# A minibinder against a grasshopper delta glutathione S-transferase

The binder covers a surface where helices and loops of the target meet. Exposed prolines, leucines and aromatic rings form a nonpolar patch, bordered by charged side chains and by loop backbone available for hydrogen bonding. The target is a delta-class glutathione S-transferase from the Acrididae.

Target sequence: MPSIILYGNELSPPSRAAKMIAEKLGVDVDFKRTYPIKGECKKPEYLKINPMHTIPTIIDGPFTLSDSHAIVAYLVDRFGKNDSLYPKDIQKRSKVNERLCFDISLFTKVLKFVVGPLLRTHEPTEELRNDCIDGLETVERFLSASKFIAGDDLTVADYCYYCTITFVDIPQKGVIDLKKYKNIQRWMDLIHKTCPLFTKYDQIAEKAFQIYLEDGPY

Starting binder: MTKEEFKELIEARKAEHEDLLDRPFVRYLFVNLIMLVNNADGDLESLKEQLARMVDAAEKFDLPEEFKEDFQELAESMTEYFVEEFKSR

In silico complex, binder last:
Amino acid sequence: MPSIILYGNELSPPSRAAKMIAEKLGVDVDFKRTYPIKGECKKPEYLKINPMHTIPTIIDGPFTLSDSHAIVAYLVDRFGKNDSLYPKDIQKRSKVNERLCFDISLFTKVLKFVVGPLLRTHEPTEELRNDCIDGLETVERFLSASKFIAGDDLTVADYCYYCTITFVDIPQKGVIDLKKYKNIQRWMDLIHKTCPLFTKYDQIAEKAFQIYLEDGPY
Amino acid sequence: MTKEEFKELIEARKAEHEDLLDRPFVRYLFVNLIMLVNNADGDLESLKEQLARMVDAAEKFDLPEEFKEDFQELAESMTEYFVEEFKSR
Repeated sequence: MPSIILYGNELSPPSRAAKMIAEKLGVDVDFKRTYPIKGECKKPEYLKINPMHTIPTIIDGPFTLSDSHAIVAYLVDRFGKNDSLYPKDIQKRSKVNERLCFDISLFTKVLKFVVGPLLRTHEPTEELRNDCIDGLETVERFLSASKFIAGDDLTVADYCYYCTITFVDIPQKGVIDLKKYKNIQRWMDLIHKTCPLFTKYDQIAEKAFQIYLEDGPY
Repeated sequence: MTKEEFKELIEARKAEHEDLLDRPFVRYLFVNLIMLVNNADGDLESLKEQLARMVDAAEKFDLPEEFKEDFQELAESMTEYFVEEFKSR
């Protein structure tokens, strides 16, 4: 069974996406829980493997890689039995890449609205909420044109988007009503029917947030 | 009471419990109140249920009774704010 080291934590949406893809591919993960808020990513030994001082980060033998969007693509190419999650067809792959790039900005909007206020760096303003809503409306339009995020087939983009979008609801239930997005709802239902890992990781995420609230390591 | 006046009330109560703000759960409670004031577009029953769940959660947490009483009062004030806001629609 192939193995890698993964630095991350359960509350982090990008860490969950990377860990979920590794688990989907049957990759054995040495999961090293890492908490950026505790300064752990700015220690010299961590900066050697990830100068961006972020999670997730993987080590695969002599190779290191950071940013969940790059990691999920790498994991499929490196360990996948087939290319379904990250197609080798140039046009399909380019569409997946486009959607992965958009999730970078979508996650940033969610992070600013959700995490910043919890860390007291800024207030959860209506402008920050509207940025999240604009991002969700964009995803709603993607899903009006296709079954999954990047087309008719499930890809790594769906994993990244799922972890980003559901994070909106975990710490701040009911502030943004995801039920009003019919295509997102259809897509989330379809994903849960397709793979039981999504239900498993929902529970992992909920538990991680509860631990955070109870003065956990985050 | 205006949206801004109610947000000032939330901040004032938050300041009264400054010694508890290093607790993530306490920060979470106040952040959620601010977000609810900013996003009062849901139906009244849904907003009431959410406030009731937050009060119930606060009662179960290891927090001073004075805080629990103050938070319950604040949640009741917010319920009244929403009732009045929905009458104006």

All structures and changes in binding described here are computed predictions, not measurements. The binder has 89 residues, and every residue mentioned with a number above 100 belongs to the target.

At the start, binder helix 2 lies across the nonpolar patch, with Y28 against L118, P171, F209 and L213, V31 against P117 and L118, and M35 against F113, P124, Q172 and V175. Each variant is built on, and compared with, the working design, meaning the best so far.

## R23K

There is reason to expect that R23K weakens binding. R23, in the loop before helix 2, packs against D215 and forms a salt bridge with it. Lysine keeps the charge but finds no stable partner, and binder L21 loses contact with R120. Arginine's longer reach and broad guanidinium group probably suit D215 better, so R23 stays.

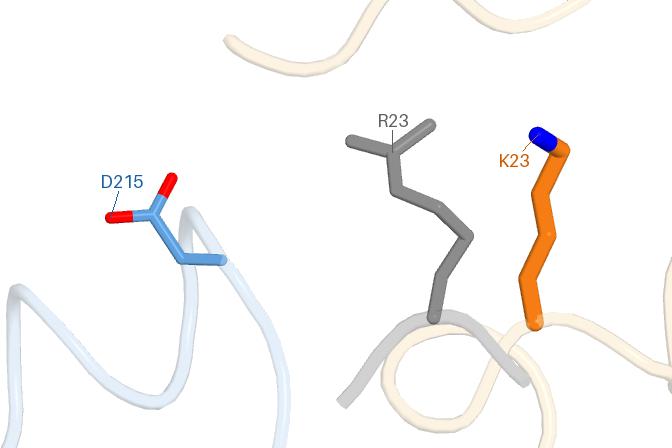
R23K near target D215, with the old side chain gray, the new one orange and target residues blue. Dashes in these pictures mark polar contacts in a single prediction; the discussion ignores those that don't recur across predictions.

## L21R/F61L

With L21R/F61L, the binder is predicted to end up binding much worse. L21 in helix 1 rests against R120, and loop residue F61 against E214. The variant has no reliable placement on the target. Setting an arginine beside R120 could cause repulsion, but the two substitutions cannot be separated.

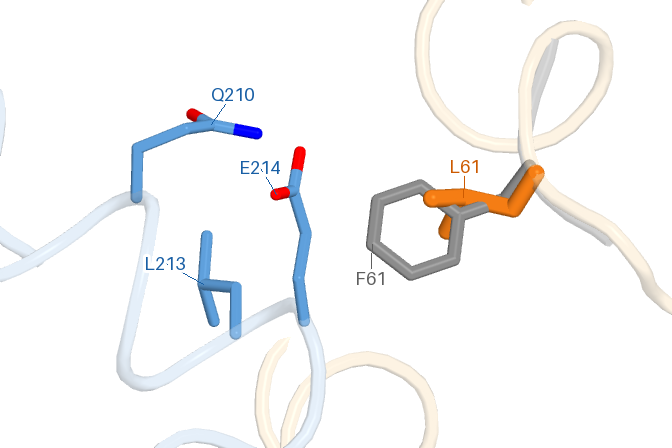
F61L overlaid on the earlier design's pose, with target Q210, L213 and E214.

## N38Q/G42A

Upon N38Q/G42A, the complex is predicted to form more readily. N38 in helix 2 only grazes P124 and E126, whereas glutamine, one methylene longer, hydrogen-bonds to the P124 backbone. Loop residue G42 has no lasting contact, while A42 makes a backbone-to-backbone hydrogen bond with G174, perhaps because alanine restricts the loop. Either may help, and both enter the working design.

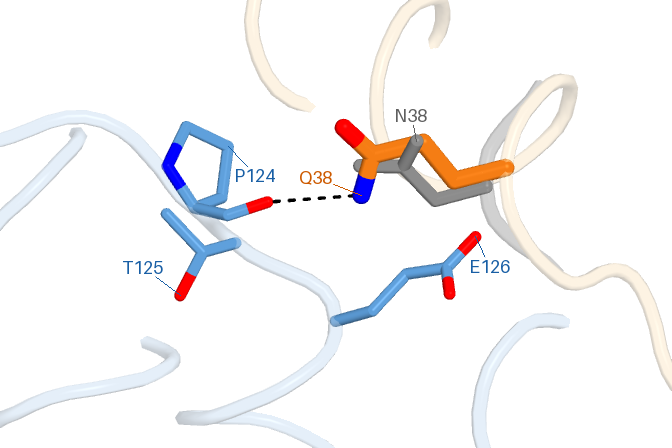
N38Q beside target P124, T125 and E126.

## K14H/V31Y

The computed outcome for K14H/V31Y is a loss relative to the working design. In helix 1, K14 brushes E123, while H14 lies against R120. Y31 keeps valine's contacts with P117 and L118. However, binder E18 loses a salt bridge to R120, L21 loses its packing there, and R27 loses a hydrogen bond to Y212. Either new ring may displace its neighbors.

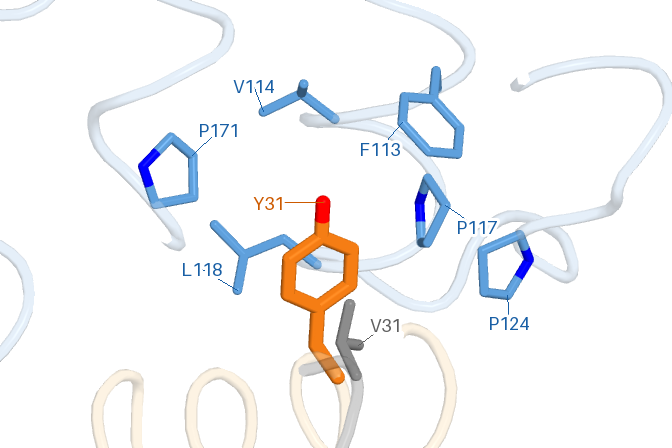
V31Y among target F113, V114, P117, L118, P124 and P171.

## R23H/D41Q

The R23H/D41Q variant probably binds far worse, and the prediction gives it no dependable pose. Histidine is shorter than R23 and mostly neutral, a poor substitute opposite D215. Loop residue D41 forms salt bridges with R129 and K180 and hydrogen bonds with the backbone of G174 and D177. Glutamine removes its charge, so ionic anchors at two separate sites are plausibly lost together.

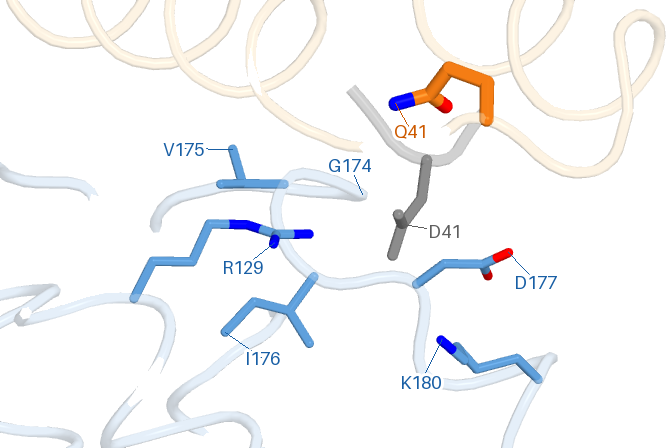
D41Q with target R129, G174 through D177, and K180.

## V31A

For V31A, predicted binding goes down. Alanine still touches P117 but no longer reaches L118. Binder R27 also loses its bond to Y212, although A42 gains packing against G174. This single substitution suggests that valine's two methyl groups fill useful space on the nonpolar patch.

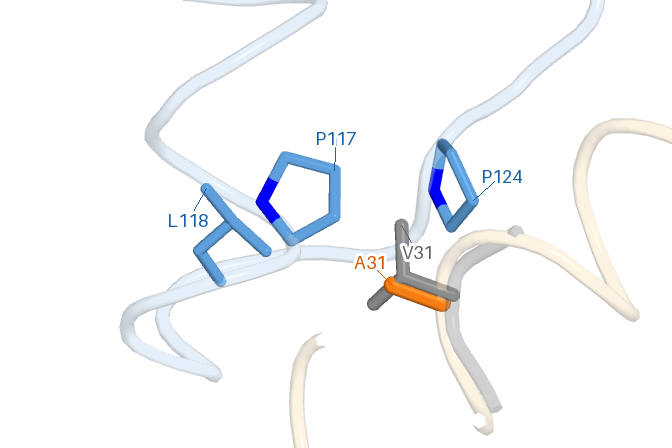
V31A facing target P117, L118 and P124.

## R27Q

R27Q can be expected to strengthen binding. R27 in helix 2 hydrogen-bonds to Y212 and the L118 backbone while lying against R120. Glutamine instead bonds to the P117 backbone and packs against L118 and R120, and binder D22 gains a salt bridge to R120. Removing a positive charge beside that arginine likely relieves repulsion while preserving a hydrogen-bond donor. Q27 is carried forward.

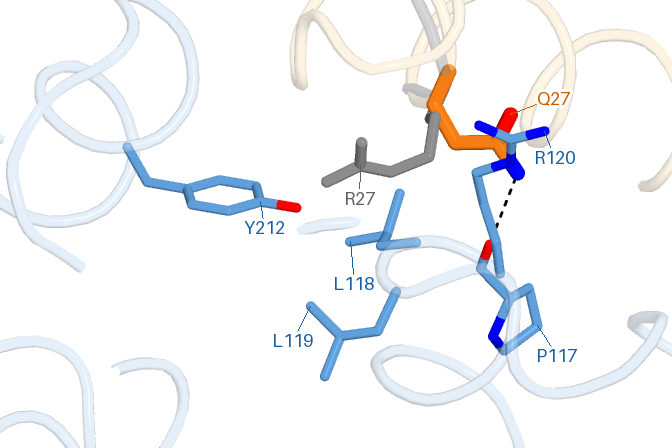
R27Q with target P117 through R120, and Y212.

## L21Y/Q27S/V31Y/M35I

As for L21Y/Q27S/V31Y/M35I, the modelled binder ends up binding far worse. Y21 adds a backbone hydrogen bond to R120, S27 bonds to the L118 backbone instead of P117, and Y31 reaches P124 and the F113 backbone. I35 keeps methionine's partners. Elsewhere some contacts appear, while binder E18, N32 and L36 lose theirs with R120, P171 and G174, respectively. These mixed changes do not explain so large a drop.

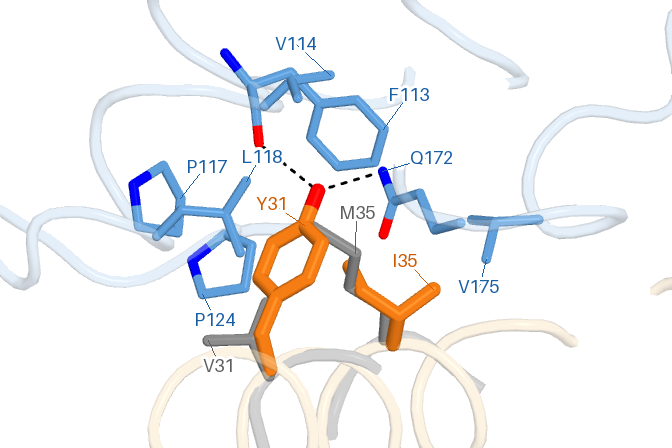
V31Y and M35I with target F113, P117, L118, P124 and V175 among the residues drawn.

## F25I/S46T/Q50W/F61Q

After F25I/S46T/Q50W/F61Q, the complex is expected to form more readily. In helix 3, Q50 packs against K173 and bonds to its backbone; tryptophan gives up that bond but spreads across P171, Q172 and K173. I25 in helix 2 retains the contact with L213. T46 comes just within reach of K173 and K179, and Q61 loosens the packing against L213 and E214.

Binder Y28 also gains a hydrogen bond to the P171 backbone, and L47 meets G174. The broad indole ring is a plausible contributor, though its effect is not isolated. All four substitutions join the working design.

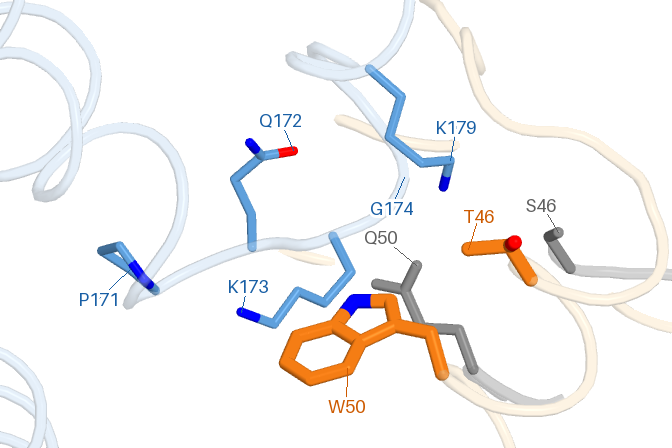
Q50W and S46T beside target P171 through G174, and K179.

## L21Q/P24A/Q27Y/M35W

The predicted outcome for L21Q/P24A/Q27Y/M35W is a large loss, with no convincing pose. The original residues all touch the target: L21 at R120, P24 at Y212, Q27 at P117, L118 and R120, and M35 at F113, P124 and V175. Two bulky rings on the contact face of helix 2 may simply not fit.

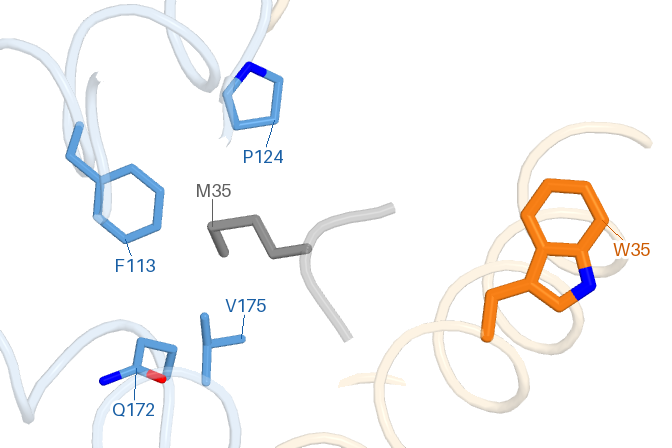
M35W superimposed on the earlier design's pose, with target F113, P124, Q172 and V175.

## V31R/M35A/W50Q/Q61E

The V31R/M35A/W50Q/Q61E variant is predicted to bind much worse and has no settled position. It puts a charge where V31 meets P117 and L118, truncates M35, removes the ring covering P171 through K173, and adds an acid near E214. Each could plausibly cost binding.

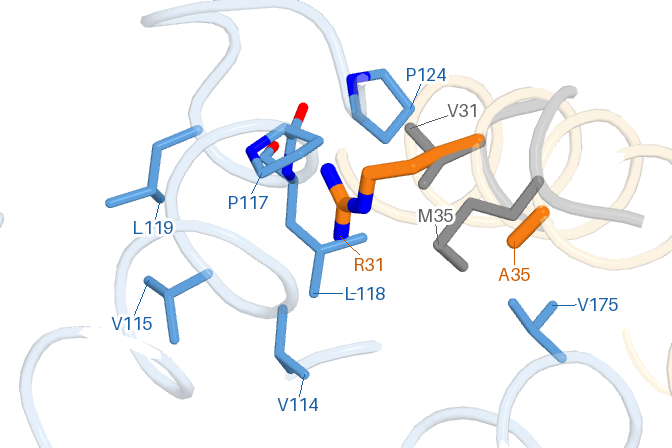
V31R and M35A placed on the earlier design's pose, near target P117, L118, P124 and V175.

## L36F

With L36F, computed binding goes down. Both side chains pack from helix 2 against G174 and V175. Binder D41 gains a salt bridge to R129 but loses its bond to the D177 backbone, while the E18–R120 and N32–P171 links disappear. The larger ring may shift the binder without reaching any new partner.

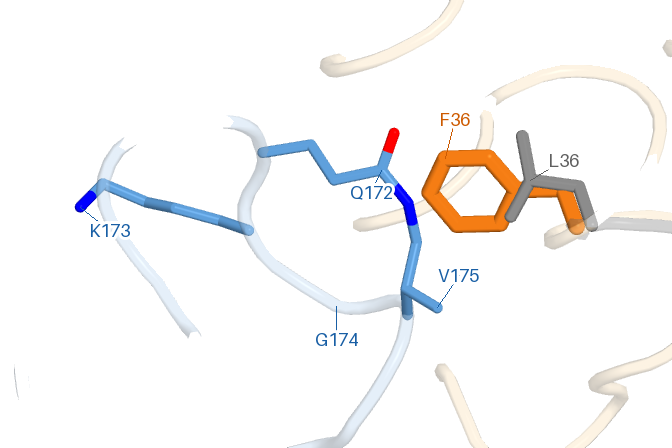
L36F against target Q172 through V175.

## D22E/Y28M/N32T/A40T

There is reason to expect that D22E/Y28M/N32T/A40T greatly weakens binding, and no trustworthy pose emerges. Y28 spans four nonpolar target residues, and both it and N32 hydrogen-bond to the P171 backbone. Methionine lacks the ring and hydroxyl, and threonine may fall short of P171. D22's salt bridge and A40's light touch on G174 are also at stake, so the cause remains uncertain.

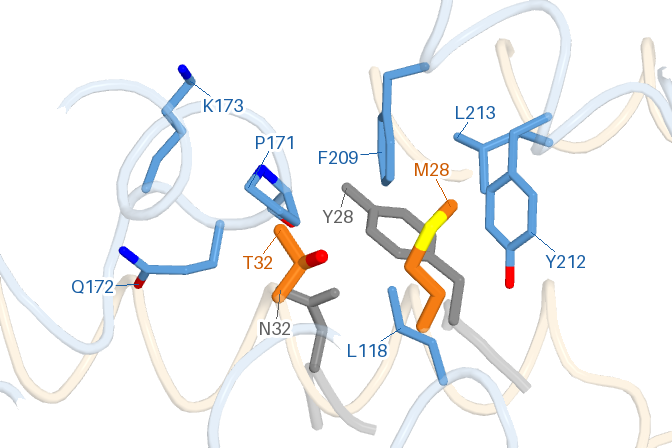
Y28M and N32T set on the earlier design's pose, near target L118, P171, F209 and L213.

## V31L/Q38H

With V31L/Q38H, the binder is expected to bind far worse, and its placement is unresolved. By now Q38 only skims P124, T125 and E126, whereas V31 sits against P117 and L118. Leucine may be too long for that space, although histidine could also be responsible.

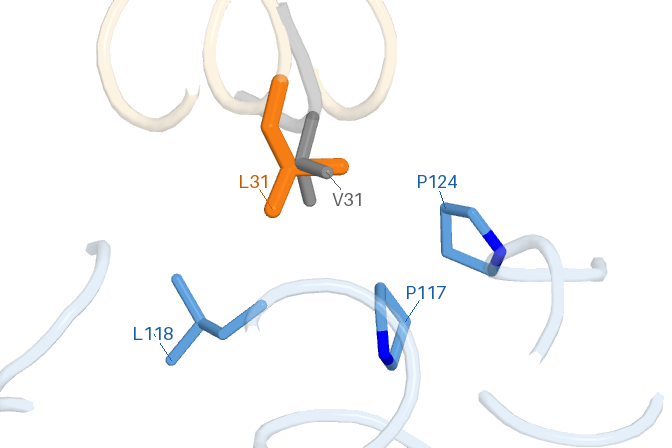
V31L near target P117, L118 and P124.

## E18Y/D22Y

Upon E18Y/D22Y, the complex is predicted to form much less readily, with no credible arrangement. E18 in helix 1 and D22 in the following loop both form salt bridges with R120. Tyrosine can stack against arginine, but here that apparently cannot replace the pair of negative charges.

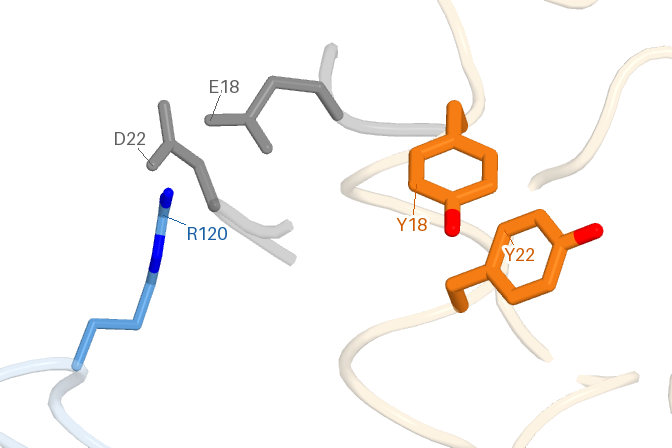
E18Y and D22Y overlaid on the earlier design's pose, with target R120.

## L36Q/L47I

The modelled outcome for L36Q/L47I is a loss. Q36 keeps V175 and bonds to the K173 backbone, but both positions lose their packing against G174. Binder Q38 and N39 gain contacts, while N32 and D41 lose hydrogen bonds to P171 and G174. Close nonpolar cover of this target loop seems to matter more than the new polar contacts.

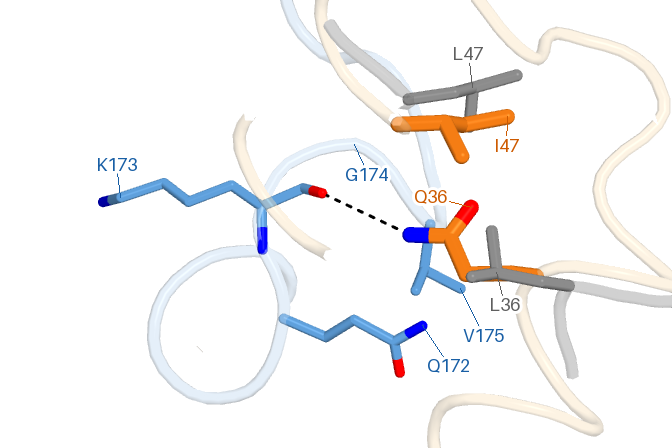
L36Q and L47I beside target Q172 through V175.

## The resulting design

The best design overall carries F25I/R27Q/N38Q/G42A/S46T/Q50W/F61Q. It is predicted to bind far better than the starting binder, and its interface is modelled with confidence.

Final binder: MTKEEFKELIEARKAEHEDLLDRPIVQYLFVNLIMLVQNADADLETLKEWLARMVDAAEKQDLPEEFKEDFQELAESMTEYFVEEFKSR

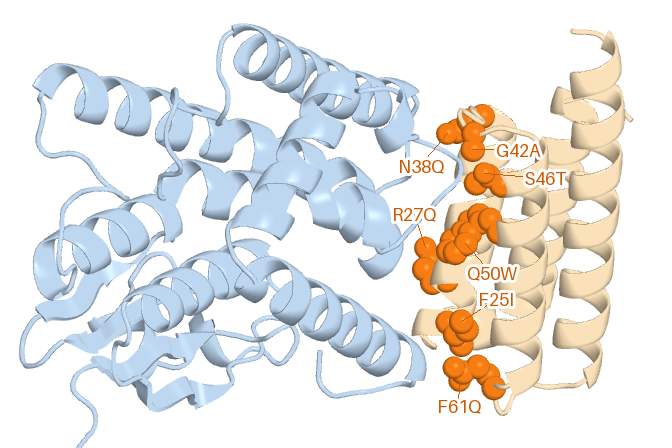
The whole final complex, with the target pale blue, the binder pale orange and side chains that differ from the start as orange spheres.

## What this target wants

The predictions favor a closely fitted helix 2, with aromatic Y28 across L118, P171, F209 and L213, compact V31 on P117 and L118, and flexible M35 among F113, P124 and V175. Along the target loop from P171 to V175, they favor leucines at binder positions 36 and 47 and hydrogen bonds from N32, D41 and A42. W50 also fits here, though its benefit appears only in combination.

At the edges, the favored binder offers acidic E18 and D22 and neutral Q27 to R120, R23 to D215, and D41 to K180. The predictions argue against positive charge beside R120, lysine at 23, removing those acids, and resizing positions 31 and 36. Much of this evidence comes from combined substitutions, so the firmest preferences are the four tested alone: R23, Q27, V31 and L36.